# Editing a minibinder against Ribonuclease VapC

Target, Ribonuclease VapC from unclassified Candidatus Micrarchaeota: MPTANNAVFVDSAFFIALIREKDENHQRAVELMDSSKGCLLFTSDIVFSEVVTFLQRKDGSRKACAVVGLLLKSDIEILYGGFDDFGEAISLMDNYNFLSFCDALSIVLANRNKTRKILSFDGDFDKIKGIERVY

Starting binder: EEEEDEDDEEYIERAEKFIKKLLKEILSEPKSSDDVAEELYEAVKDLTDKQLELFKKKLKKYLKEKGLEKNPIFLILLHPRSRSSRRRRR

Modelled complex:
Amino acid sequence: MPTANNAVFVDSAFFIALIREKDENHQRAVELMDSSKGCLLFTSDIVFSEVVTFLQRKDGSRKACAVVGLLLKSDIEILYGGFDDFGEAISLMDNYNFLSFCDALSIVLANRNKTRKILSFDGDFDKIKGIERVY
Amino acid sequence: EEEEDEDDEEYIERAEKFIKKLLKEILSEPKSSDDVAEELYEAVKDLTDKQLELFKKKLKKYLKEKGLEKNPIFLILLHPRSRSSRRRRR
């Protein structure tokens, strides 16, 4: 029961590590995903886009479509950015110049969903106030 | 009970055959993860919501029996959905 109310946002690097066996963080991503079964997992539309594009470039369209298609059939929820979220993301990038737009928007959406935990292997998230990186 | 659609029991039987075949393939060829994703997606992409639910339930059972619960493709597909309200579809 306690873990059912625990929401965690999943970033692009985490999905990529989980999907690609040769990724340095693959085994850790599998462990973390398995231990997250009691949590509500969320991601963003822009994370979805980034993962699809990356897999298409690295592993081809058939694999990218299959993997991402399975994500759409899963219970992982996708949060969608609106106009105001974009403005907040740009402001966040202005404060943290190392952030990509994808990461900034994802943080904005996680905060809107009252989610402070992010599954990510990107240590740059440790530099952001209010974010708890799970790795 | 839905008489217009494939009988739930008929679908469950087909799903069971597919799942058993897929898991045998994985156990015999450990490097087939890419092929697993493609085969699995083809099996689920056109399912109704009811059929998908039945498929996931049966898959979870066989994964547990075969010790394959930690395969990343299955971890993605089978992660529990939030109980929040459903979104409108377009």

Every structure here, like every gain, loss or neutral effect, is computed rather than measured.

## I76N+L77A+R87E

How does I76N+L77A+R87E compare with the starting binder, the first incumbent?

Result: It is predicted to impair binding severely. Binder I76 and L77 normally cover target L18, I19, L70 and L71, while binder R87 has no lasting contact. The variant cannot be placed reliably, plausibly because asparagine and alanine cover this hydrophobic patch poorly.

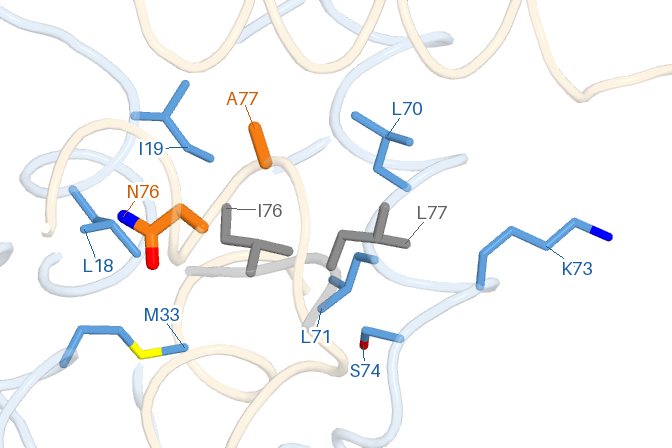
I76N+L77A laid onto the incumbent's pose, with old side chains gray, new ones orange and target residues, including L18, I19 and L70, blue. These views use one predicted model apiece and draw its polar contacts as dashes; the discussion ignores those that don't recur across predictions.

## L40Y+L77A+R87L

What does L40Y+L77A+R87L do?

Result: It is expected to reduce affinity sharply, and no dependable pose emerges. Binder L40 and L77 both rest on target L70, so enlarging one and shrinking the other may spoil that fit.

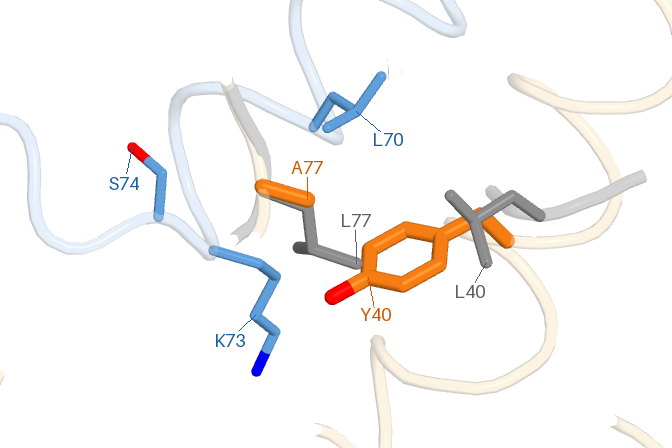
L40Y+L77A beside target L70, K73 and S74.

## D34T+H79R+R81Q

How does D34T+H79R+R81Q fare?

Result: It is predicted to improve binding and becomes the incumbent. Binder T34 gives up a salt bridge to target K63 but packs against K63 and D59, probably avoiding repulsion between two acids. Binder R79 keeps histidine's hydrogen bonds to the target backbone at S36 and C39, adds another to S36 and reaches target I76. Binder Q81 still touches target D75, without the salt bridge, and binder S33 gains hydrogen bonds to target I19 and E21. No single edit can take the credit.

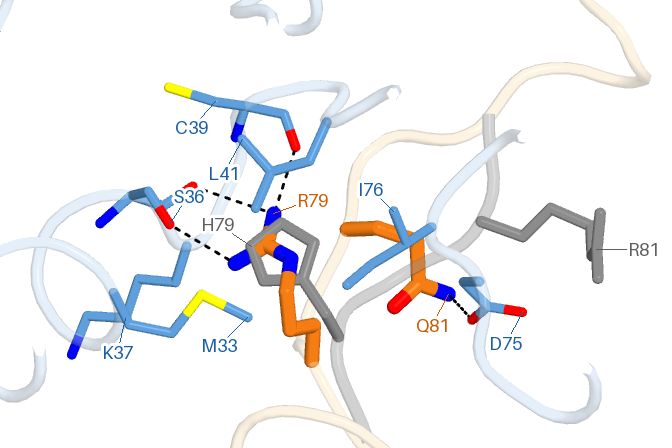
H79R+R81Q near target M33, S36, C39 and D75.

## Y41K+L77I+R79L

What follows from Y41K+L77I+R79L?

Result: These edits are predicted to impair binding greatly, leaving the pose uncertain. Binder Y41 had covered target A66, G69 and L70, a surface likely ill suited to charged lysine. Leucine also cannot make the side-chain hydrogen bonds available to binder R79.

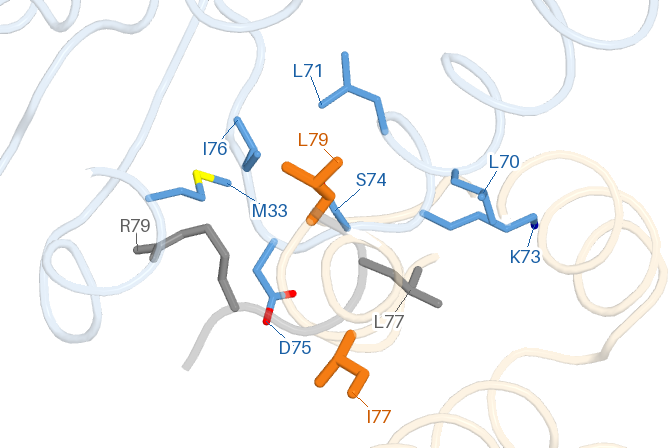
L77I+R79L laid onto the incumbent's pose, near target M33, L70 and D75.

## A37G+L40F+R79K

Where does A37G+L40F+R79K stand against the incumbent?

Result: It is expected to reduce affinity steeply and has no trustworthy pose. Glycine removes the methyl group that binder A37 sets against target A66 and V67, and may loosen the helix. Phenylalanine may crowd target L70, and lysine offers fewer hydrogen-bonding options than arginine.

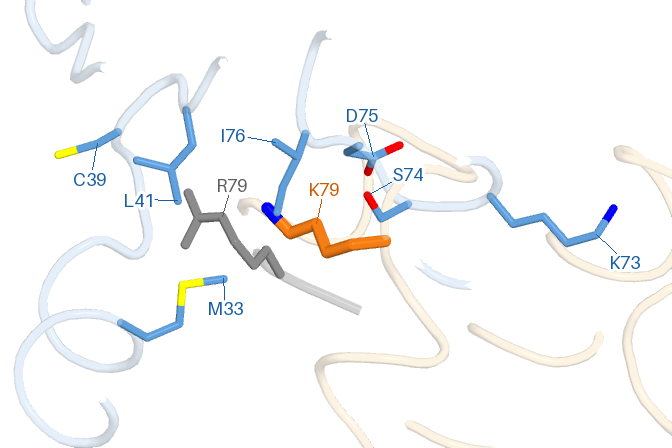
R79K laid onto the incumbent's pose, near target M33, C39 and L41.

## I12L+T34D+R79H

What happens with I12L+T34D+R79H?

Result: The variant is predicted to impair binding. Binder D34 recovers its salt bridge with target K63 but sits near the like charge of target D59, and neighbouring binder S33 loses bonds to target I19 and E21. Binder H79 lacks arginine's bond to target C39. Binder position 12 makes no lasting contact either way.

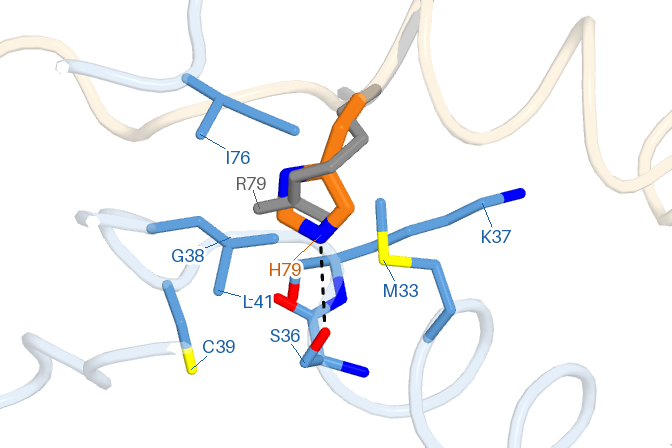
R79H among target M33, S36, K37 and C39.

## S33N+T34A+Q81P

Does S33N+T34A+Q81P change the prediction?

Result: Affinity is expected to stay about level, so the incumbent remains. Binder N33 preserves serine's hydrogen bonds to target I19 and E21. Binder A34 still meets target D59 and K63, suggesting that threonine's hydroxyl is dispensable. Binder P81 only grazes target D75, which glutamine lay against.

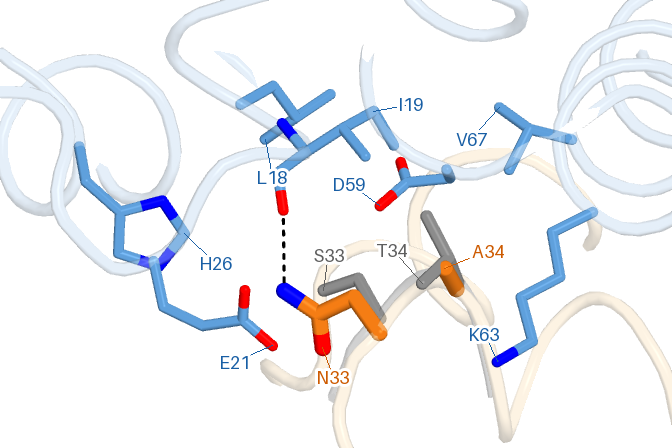
S33N+T34A near target I19, E21, D59 and K63.

## S33W+K45W+R79N

What is the effect of S33W+K45W+R79N?

Result: Together the edits are predicted to impair binding heavily. Binder W33 touches target I19 and E21 without serine's hydrogen bonds. The shorter binder N79 keeps a bond to target C39 and engages D75 but loses M33, S36 and L41. A backbone bond from binder W45 to target K73 apparently cannot compensate.

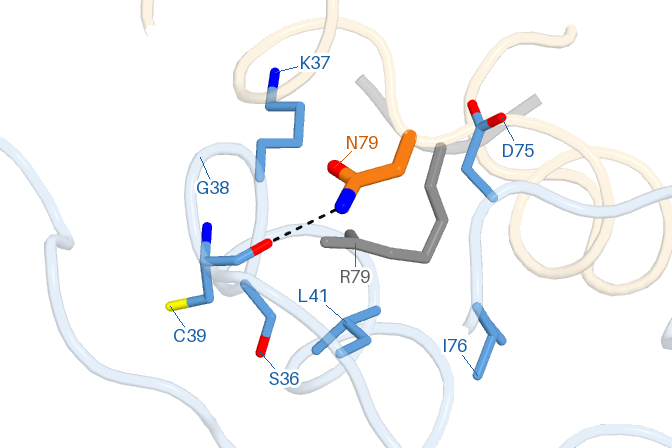
R79N near target S36, C39, L41 and D75.

## L40W+Y41H+S82G

How does the binder respond to L40W+Y41H+S82G?

Result: The combination is expected to reduce affinity greatly. The pose moves, and binder W40 and H41 merely brush target L70 and A66, respectively, where leucine and tyrosine had packed. Binder G82 loses serine's bond to the backbone of target G38, and several contacts with target K73 vanish. The fit around target L70 seems sensitive to side-chain shape.

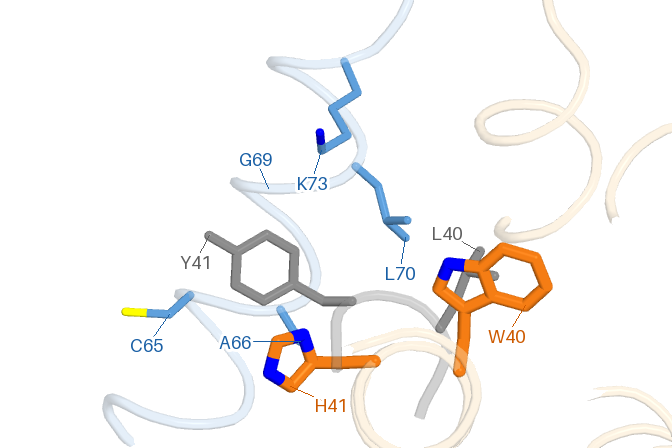
L40W+Y41H facing target A66, G69 and L70.

## E38V+I76L+L77F

What comes of E38V+I76L+L77F?

Result: This variant is expected to enhance affinity and takes over as incumbent. Binder V38 trades a salt bridge with target R62 for packing against R62, K63 and A66. Binder L76 keeps target L18 and reaches F15 in place of I19 and L71, while binder F77 retains target L70 and K73. Better nonpolar coverage is a plausible cause, though the edits are not tested separately.

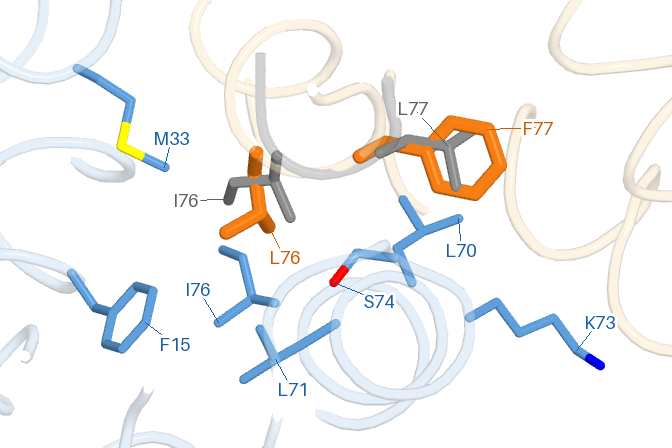
I76L+L77F near target F15, L70, L71 and K73.

## E13K+S33N+P80V

How does E13K+S33N+P80V measure up?

Result: Binding is predicted to be essentially unchanged, and the edits are not kept. Binder N33 again hydrogen-bonds to target I19 and E21. Binder V80 only skims target K37, where proline had rested, and binder position 13 stays out of steady contact.

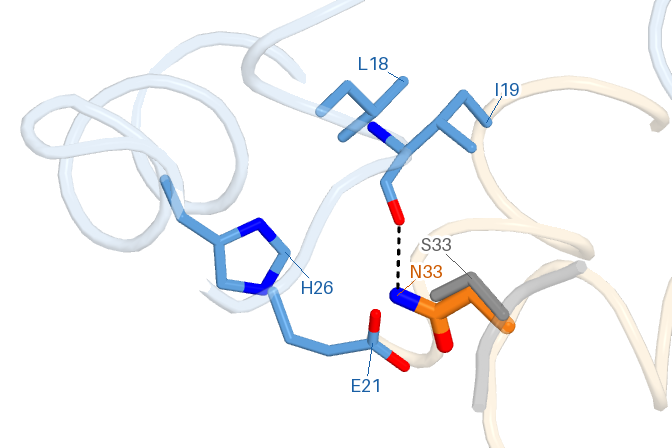
S33N beside target L18, I19, E21 and H26.

## S33V+L40I+R79H

What does S33V+L40I+R79H bring?

Result: Expected affinity holds roughly steady, and the incumbent stays. Binder V33 loses serine's side-chain bond to target E21 but keeps the backbone one, and binder I40 still covers target L70. Binder H79 retains target S36 and L41 while losing arginine's other contacts, so arginine appears replaceable in this setting.

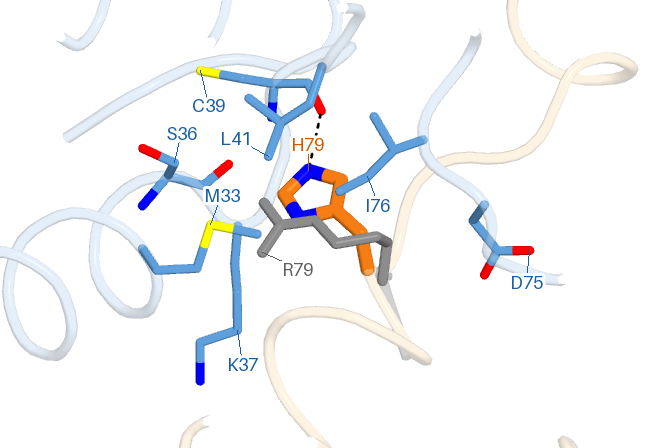
R79H near target M33, S36, L41 and D75.

## T34D+L76I+R79H

Which way does T34D+L76I+R79H move the prediction?

Result: It is expected to reduce affinity. Binder I76 exchanges target F15 for I19 and L71. Binder D34 regains its salt bridge to target K63, while binder S33 loses its bonds to target E21. Since R79H is tolerated in the previous variant, the other two edits are likelier causes, though neither is isolated.

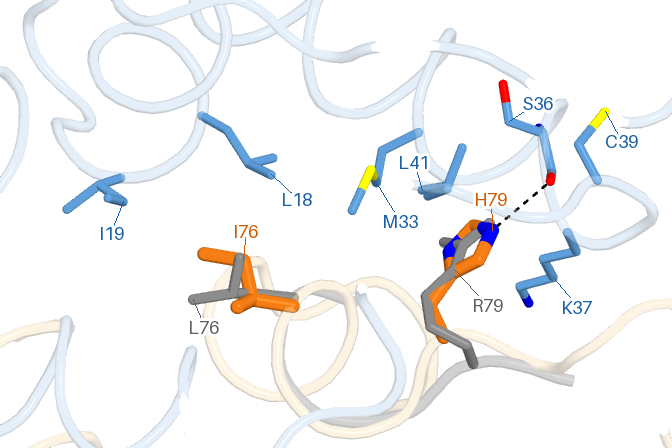
L76I+R79H near target L18, I19, M33 and S36.

## L52V+P80V+S82P

How does L52V+P80V+S82P perform?

Result: It is predicted to impair binding severely. In an altered pose, binder V52 loses leucine's contact with target K73, binder position 80 moves from target K37 to K73, and binder P82 has no stable partner. Binder K56 also lets go of target K73 and D75. P80V is tolerated in an earlier variant, which casts suspicion on the other edits or the combination.

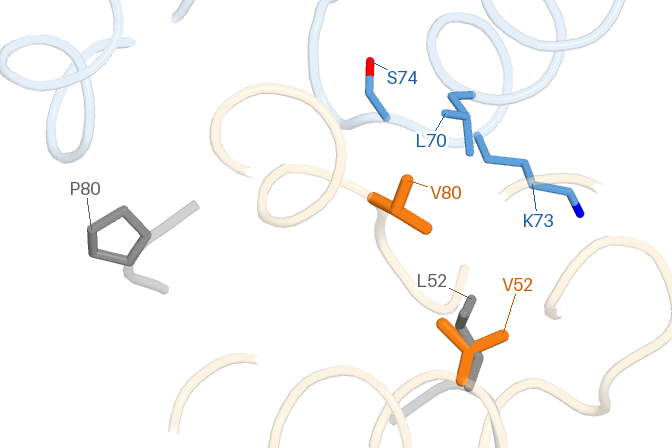
L52V+P80V near target L70, K73 and S74, with the old binder laid onto the new pose.

## A37Q+L76Y+F77D

What is the outcome of A37Q+L76Y+F77D?

Result: The edits are expected to reduce affinity drastically, and no reliable placement is found. Binder A37, L76 and F77 had faced nonpolar target residues, including V67, F15 and L70, respectively. Glutamine and tyrosine may be too bulky or polar there, and burying aspartate's charge is generally costly.

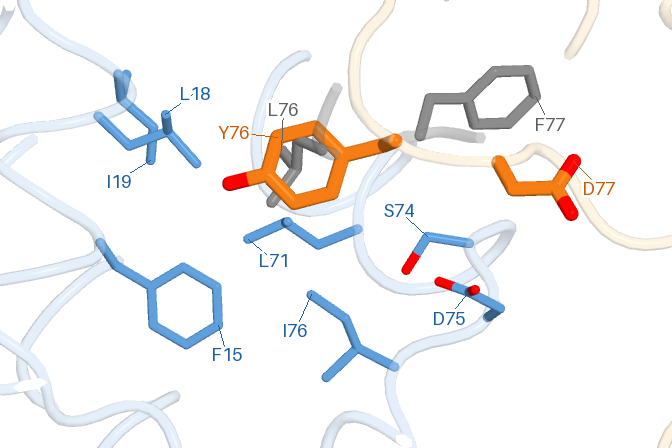
L76Y+F77D near target F15, L18, L71 and D75.

## K31R+F77N+R86Y

How does K31R+F77N+R86Y compare with the incumbent?

Result: It is predicted to impair binding. Binder N77 leaves target L70 and K73 to hydrogen-bond with D75, and in the shifted pose binder L52 and K56 lose target K73. Binder positions 31 and 86 make little or no contact before or after, so F77N is the likeliest cause.

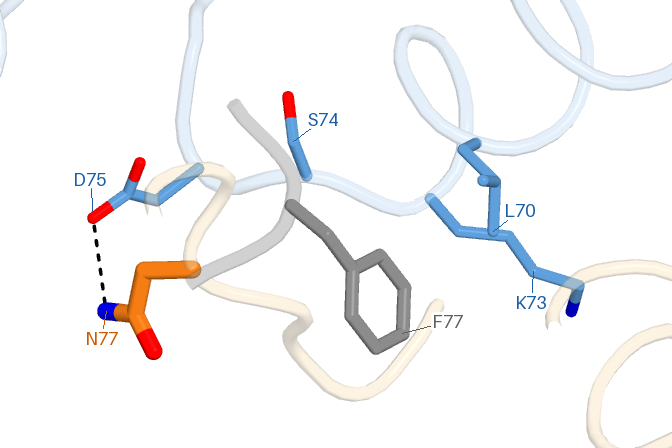
F77N beside target L70, K73, S74 and D75.

## D34T+E38V+I76L+L77F+H79R+R81Q

The best design overall carries these six edits, which together are predicted to improve binding greatly over the start, with a confidently modelled interface.

Final binder: EEEEDEDDEEYIERAEKFIKKLLKEILSEPKSSTDVAVELYEAVKDLTDKQLELFKKKLKKYLKEKGLEKNPIFLLFLRPQSRSSRRRRR

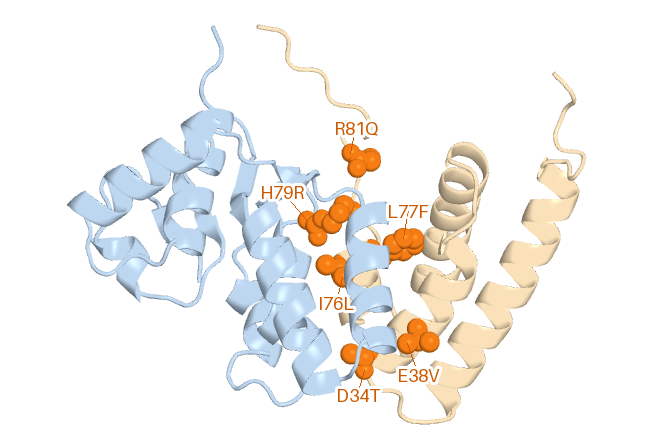
The final complex, with the target pale blue, the binder pale orange and side chains that differ from the start as orange spheres.

## What this target wants

The predictions favor well-fitted nonpolar side chains on the binder's second and fourth helices. Against target A66, V67 and L70, that means small binder A37, leucine or isoleucine at 40 and tyrosine at 41, with V38 alongside. Binder L76 suits target F15 and L18, and binder F77 suits target L70 and K73.

Around this core, they favor a small uncharged residue at binder 34, near target D59, and a compact one at binder 33 that preserves the backbone bond to target E21. Binder L52 and K56 hold target K73. Arginine at binder 79, or histidine in some settings, bonds to the target backbone at S36 while touching L41.

They disfavor aspartate at binder 34, polar residues at 76 and 77, alanine at 77, aromatics at 40, and lysine or histidine at 41. Variants with leucine, lysine or asparagine at binder 79 also fare badly. Because every variant combines edits, each of these preferences is an inference.